The target was molybdenum cofactor biosynthesis protein MoaE from Archaea.

Target sequence: MKSRISRKPIDPTKALESVMDEDAGGIVLFVGTIRNQTKGKEVKGLEYEVYRPMAELQIARLEEEIRKRWPVKSIRLIHREGRLKVGEVSVVVAVSAMHREEAFEAARYAIDRIKESFPIWKREKFKGGRYAWVKGTPIQSYPASDRAISDSQTNSRETVRPRTRSLVEA

Starting minibinder: MKIDPELLKLLTPEDRKRFLELQLVVKESVENGNSIAAPKIIFAMAYELIKDMPSEIGQKVLDQIVKNMGWRNGL

A model of the two together, with the target as the first chain:
Amino acid sequence: MKSRISRKPIDPTKALESVMDEDAGGIVLFVGTIRNQTKGKEVKGLEYEVYRPMAELQIARLEEEIRKRWPVKSIRLIHREGRLKVGEVSVVVAVSAMHREEAFEAARYAIDRIKESFPIWKREKFKGGRYAWVKGTPIQSYPASDRAISDSQTNSRETVRPRTRSLVEA
Amino acid sequence: MKIDPELLKLLTPEDRKRFLELQLVVKESVENGNSIAAPKIIFAMAYELIKDMPSEIGQKVLDQIVKNMGWRNGL
Repeated sequence: MKSRISRKPIDPTKALESVMDEDAGGIVLFVGTIRNQTKGKEVKGLEYEVYRPMAELQIARLEEEIRKRWPVKSIRLIHREGRLKVGEVSVVVAVSAMHREEAFEAARYAIDRIKESFPIWKREKFKGGRYAWVKGTPIQSYPASDRAISDSQTNSRETVRPRTRSLVEA
Repeated sequence: MKIDPELLKLLTPEDRKRFLELQLVVKESVENGNSIAAPKIIFAMAYELIKDMPSEIGQKVLDQIVKNMGWRNGL
């Protein structure tokens, strides 16, 4: 098993098994899942879009960086791409190290970097808007700009503008 | 738009030119309100710029691009 972008469901148990090492006394497994709400609105599902060439490069370089900074034994980073339902696994970070401190520190760093800089777009499907965006048109999940320009150009402010939210549900 | 002068010193002249050109694209995208397609174009350009750089330098370049795009702030 290797770190990757996956269109297939992620198996956290296999990721955990893939980092086991007889010399590792600490394993940290972070599992990101799809929640049923965002900012008080009910979420029915979500779609991740990924620019794979950059994401694959960043995975490899992030693993290299982590191994230089911490004496980890193994690391696995798997992020889902495509459509997910509530409760599905969106991201797994698995790290094994001789001791728990390094495993926790490296795992935290890995997930923070993924959410900070990976080229992963998240589109949430809210109740009442689900059919509009299935056809590739802008949907109600992106609020004011879609209503202002309704049906034309993308509103880049909503796409890339600051929000407090990151890819927390991975 | 901020560009770290110490980072520029780490780049070859050709990479520096390409980086500065990409930052102009980022600046224009931000000033025009960023479209949904603009981040994809910017990441594709960033990939071509950094894929052959040493890993540490490439990551610093990417971090500067991502910061100037407001990428994390856009999620």

Structures and outcomes alike came from computed predictions, and none was measured.

We begin with M53->E. Binder M53 sat in the loop before helix 4, where its backbone hydrogen-bonded to target R61. The calculation strongly disfavored this mutant, and the starting design remained the baseline. E53 kept the backbone bond, but the binder shifted: its F43 reached target Y51, while K40 lost a salt bridge to target E49 and Q59 left target R61. The cost probably arose from this wider rearrangement.

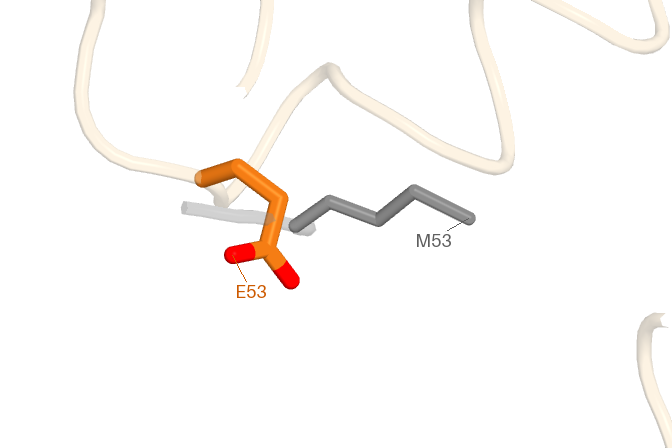
M53->E is shown with the old side chain gray and the new one orange; target residues, blue in close-ups, are too distant to appear. Throughout, dashed lines are the polar contacts of just the one model drawn; the text counts only contacts that most of the models share.

W71->F changed a residue in the binder's C-terminal loop that lay against target S117, P119 and W121 and hydrogen-bonded to the F118 backbone. The calculation was indifferent, so the mutation was dropped. F71, lacking the indole NH, touched only W121. Binder K40 again lost its salt bridge, but new contacts, from K40 and F43 to target Y51 and from Q59 to target Q58, may have compensated.

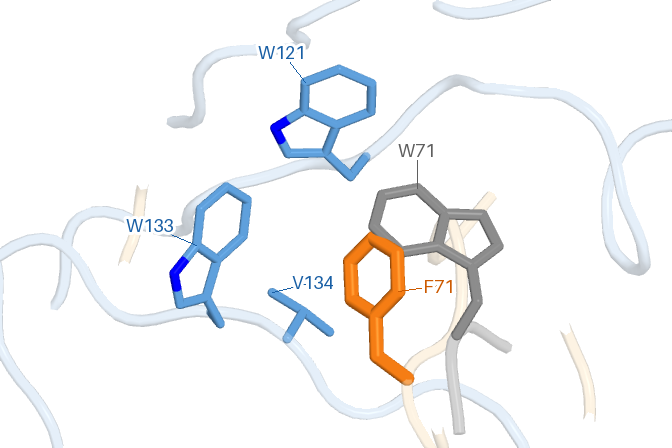
W71->F is shown with target W121, W133 and V134.

N73->M and G74->E came together in the same loop, where both original residues only grazed target V160, R161 and P162. The pair was neither favored nor disfavored, and was set aside. M73 settled against target H79, K115 and I120, with a main-chain hydrogen bond to K115, while E74 brushed K122. The contacts did not explain why this added packing brought no gain.

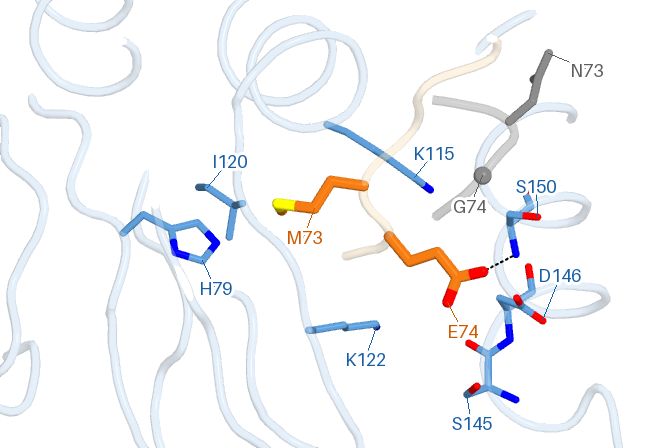
N73->M and G74->E are shown with target residues including H79, K115, I120 and K122.

Another mutant combined L62->Y with G74->E. Binder L62, on helix 4, rested against target M54 and Q58, while G74 only skimmed V160 to P162. The calculation favored this pair, which became the baseline. Y62 preserved the leucine's packing and also reached target S117, hydrogen-bonding to its backbone, whereas E74 found no stable partner. Binder Q59 gained a hydrogen bond to target Q58, and F43 traded target M54 for Y51. A ring tipped with a hydroxyl plausibly suited this partly polar patch, although neither mutation was tested alone.

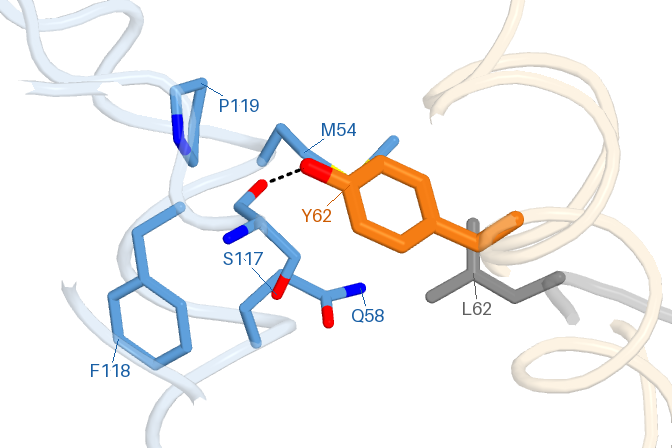
L62->Y is shown with target M54, Q58, S117, F118 and P119.

On that background, N32->M altered a position on binder helix 2 with no lasting target contact. It made no appreciable difference to the calculation and was not kept. M32 merely grazed target Y142, presumably burying too little of its nonpolar surface to matter.

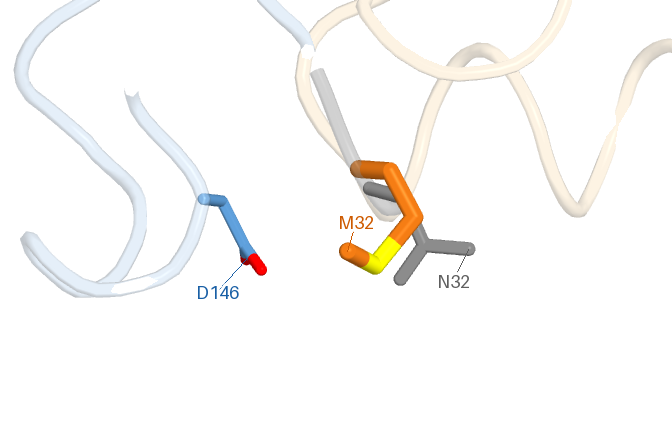
N32->M is shown with target D146.

I41->K put a charge on binder helix 3, where the isoleucine had no regular partner on the target. The mutant came out level with the baseline, and I41 stayed. The lysine found no partner either, which suggested that this position lay outside the interface.

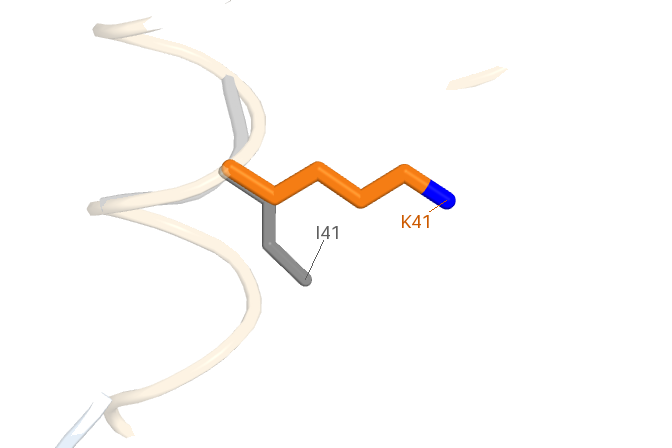
I41->K is shown, with no target residue near enough to draw.

M53->W returned to the binder loop residue whose backbone bonded to target R61. The calculation showed no preference, so methionine remained. W53 made the same bond, as a main-chain interaction would allow. Since glutamate had also kept that bond yet fared far worse, the position seemed to tolerate hydrophobic bulk better than negative charge, though the baselines differed.

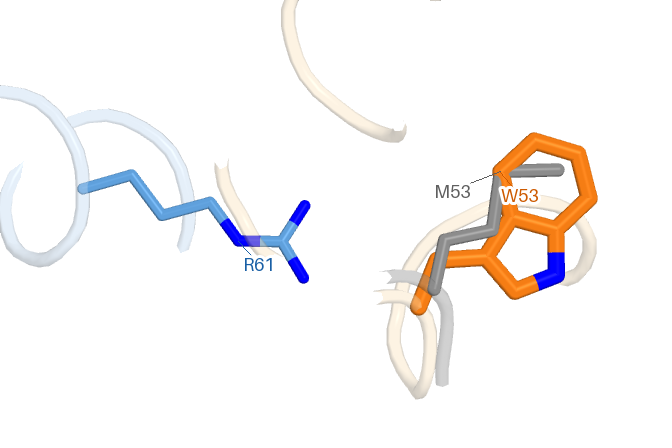
M53->W is shown with target R61.

Next, A37->E accompanied W71->F. Binder A37, on helix 3, made no persistent contact, while W71 in this baseline touched target S117, W121 and P138 and bonded to the F118 backbone. The calculated result was essentially unchanged, and neither mutation was retained. E37 stayed unengaged, and F71 held only P138. Binder K40 lost its salt bridge to target E49, while P39 moved onto target W121, perhaps offsetting some of the losses.

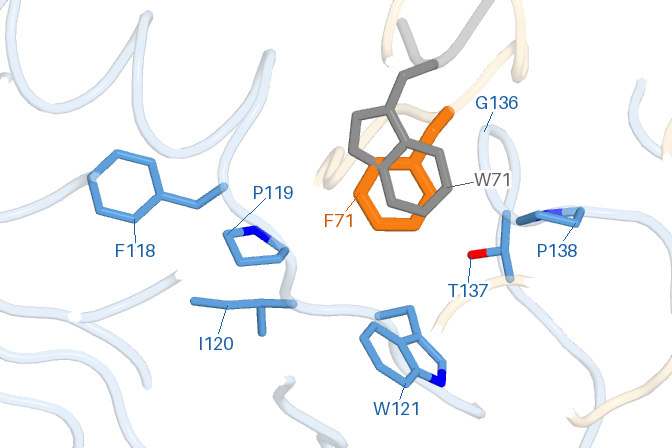
W71->F is shown with target residues including F118, W121 and P138.

P39->Q replaced a proline on binder helix 3 that had no consistent target contact in the baseline. This mutant was favored by the calculation and was carried forward as the new baseline. Q39 both lay against target W121 and hydrogen-bonded to it, and binder I36 closed in on the same tryptophan. Glutamine's longer, polar side chain probably supplied reach and bonding that proline could not, and removing proline may also have eased the helix.

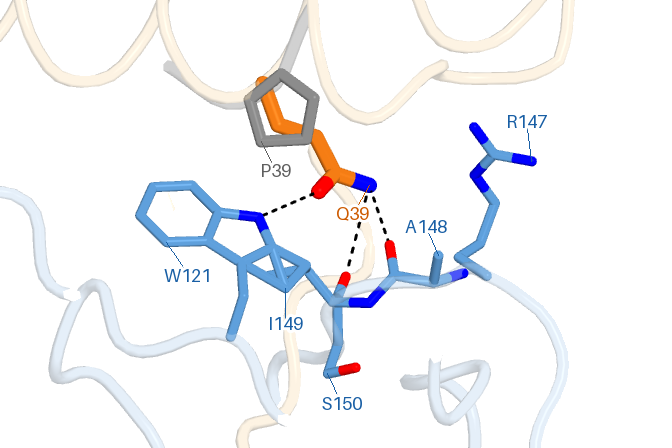
P39->Q is shown with target W121 and R147 to S150.

E74->F followed. By now binder E74 had come to rest on target V134, with a backbone hydrogen bond to K122. The calculation rated the two versions alike, and glutamate stayed. F74 kept the K122 bond but gave up V134, suggesting that the main chain mattered more here than the side chain.

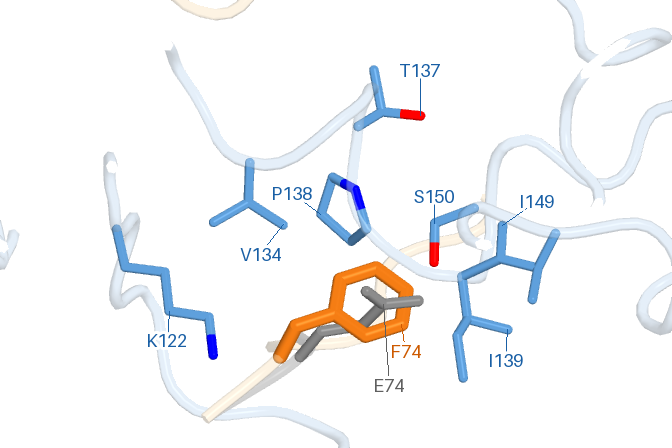
E74->F is shown with target residues including K122 and V134.

W71->Y changed the binder tryptophan, which in this baseline covered target S117, P119 and W121 and bonded to the F118 backbone. The outcome was a tie, leaving the baseline in place. Y71 contacted S117, F118 and W121 and hydrogen-bonded to the backbones of F118 and I120. One aromatic hydrogen-bond donor apparently stood in for another.

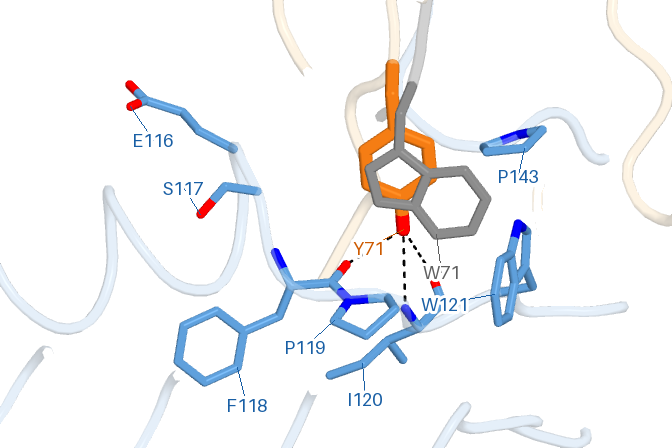
W71->Y is shown with target E116 to W121 and P143.

W71->F was then tried on this baseline, with the tryptophan starting from those same contacts along target S117 to W121. The calculation leaned neither way, and W71 was retained. F71 nestled against S117, F118, P119 and W121 without a hydrogen bond, which implied that an aromatic ring alone could serve.

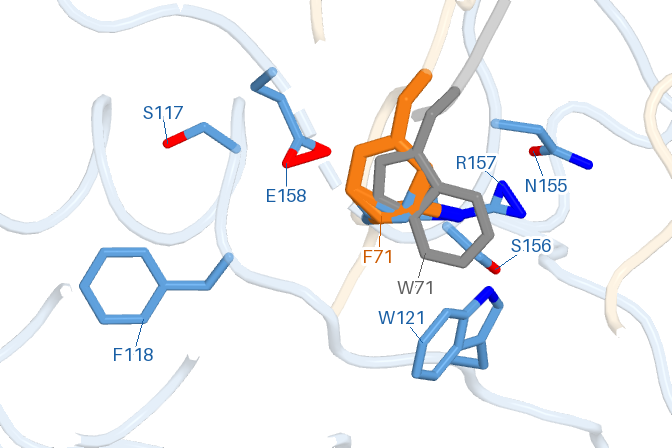
W71->F is shown with target residues including S117, F118 and W121.

L75->V shortened the binder's terminal side chain, which had been tucked against target H79, I114, K115 and I120. The mutation was neutral in the calculation and was not adopted. V75 left that patch altogether and touched target K135. A mobile chain end may have had alternative resting places of similar value.

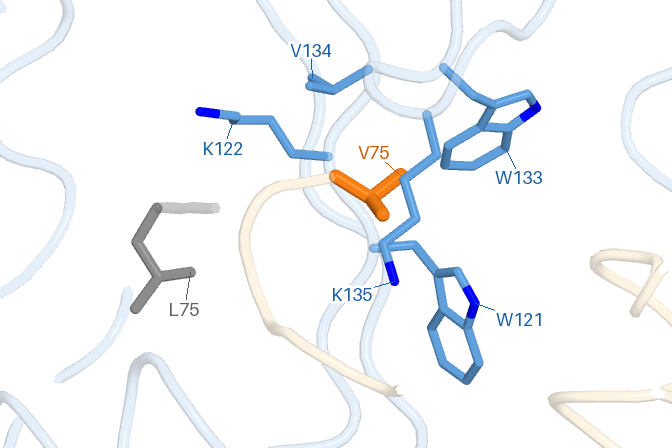
L75->V is shown with target W121, K122 and W133 to K135.

R72->E and E74->S redistributed charge in the binder's terminal loop. R72 had leaned on target I139, and E74 had touched V134 while bonding through its backbone to K122. The calculation did not distinguish the pair from the baseline, which stood. E72 had no settled contact, and S74 kept only the backbone bond, so neither original side chain appeared essential.

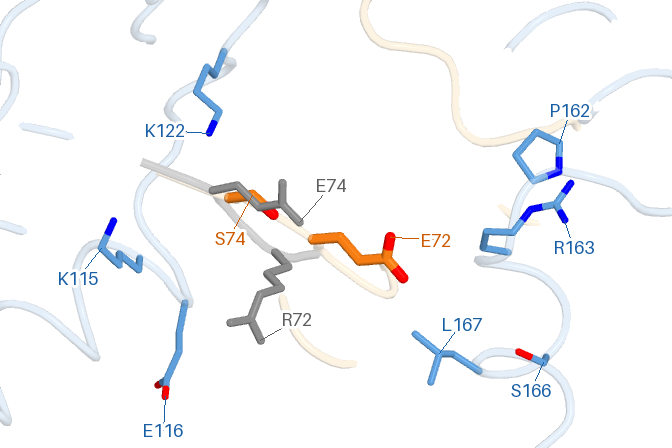
R72->E and E74->S are shown with target residues including K115, E116 and K122.

W71->F was also paired with E74->F. Binder W71 had engaged target S117, P119, W121 and the F118 backbone, and E74 had engaged K122 and V134. This mutant was neither favored nor disfavored by the calculation and was left behind. F71 retained S117 and W121, while F74 lost the K122 bond and spread across target W121, V134, K135 and G136. Added packing may have balanced the missing hydrogen bonds.

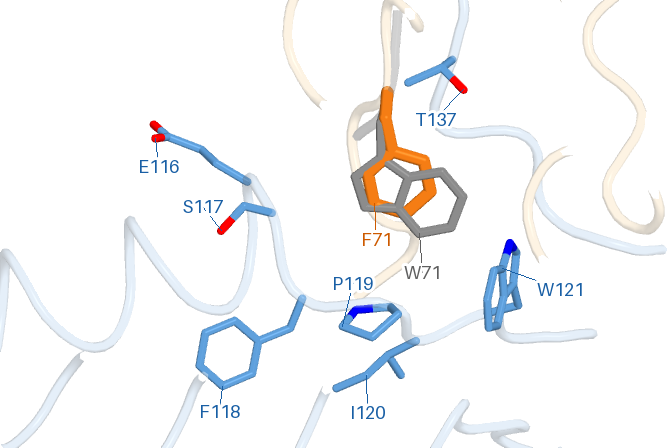
W71->F is shown with target E116 to W121 and T137.

The best design overall carried P39->Q, L62->Y and G74->E. The calculation strongly favored it over the start, and its interface was predicted with confidence.

Final sequence: MKIDPELLKLLTPEDRKRFLELQLVVKESVENGNSIAAQKIIFAMAYELIKDMPSEIGQKVYDQIVKNMGWRNEL

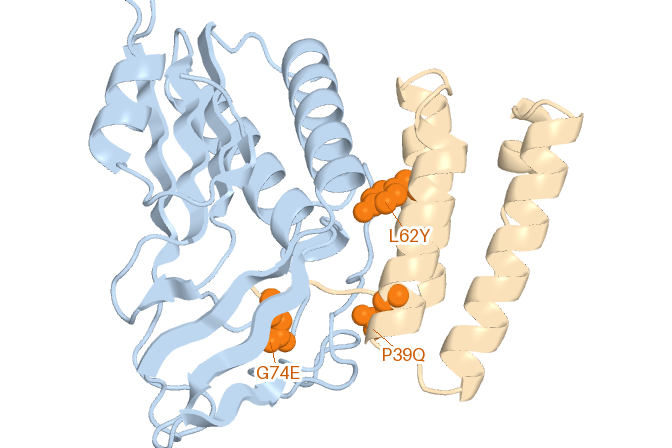
The final complex is shown with the target pale blue, the binder pale orange and the mutated side chains as orange spheres.

Taken together, the predictions favored a binder that covered the target's exposed aromatic and nonpolar residues and added polar bonds at their edges. On binder helix 3, I36, F43 and a hydrogen-bonding Q39 gathered around target W121, while small A44, aromatic Y47 and aliphatic I50 covered the patch from target Y51 to L57. On helix 4, Y62, favored alongside E74, linked target M54 and Q58 to the S117 backbone. A positive binder K40 paired with target E49, a negative D63 paired with target R113, and the binder backbone at 50, 51 and 53 held target R61.

In the binder's terminal loop, the predictions accepted every aromatic residue tried at 71 and varied side chains at 74. They offered no reward for the mutations at peripheral positions 32, 37 and 41. The change they argued against was glutamate at binder position 53, which kept its local backbone bond but came with lost contacts to target E49 and R61 elsewhere.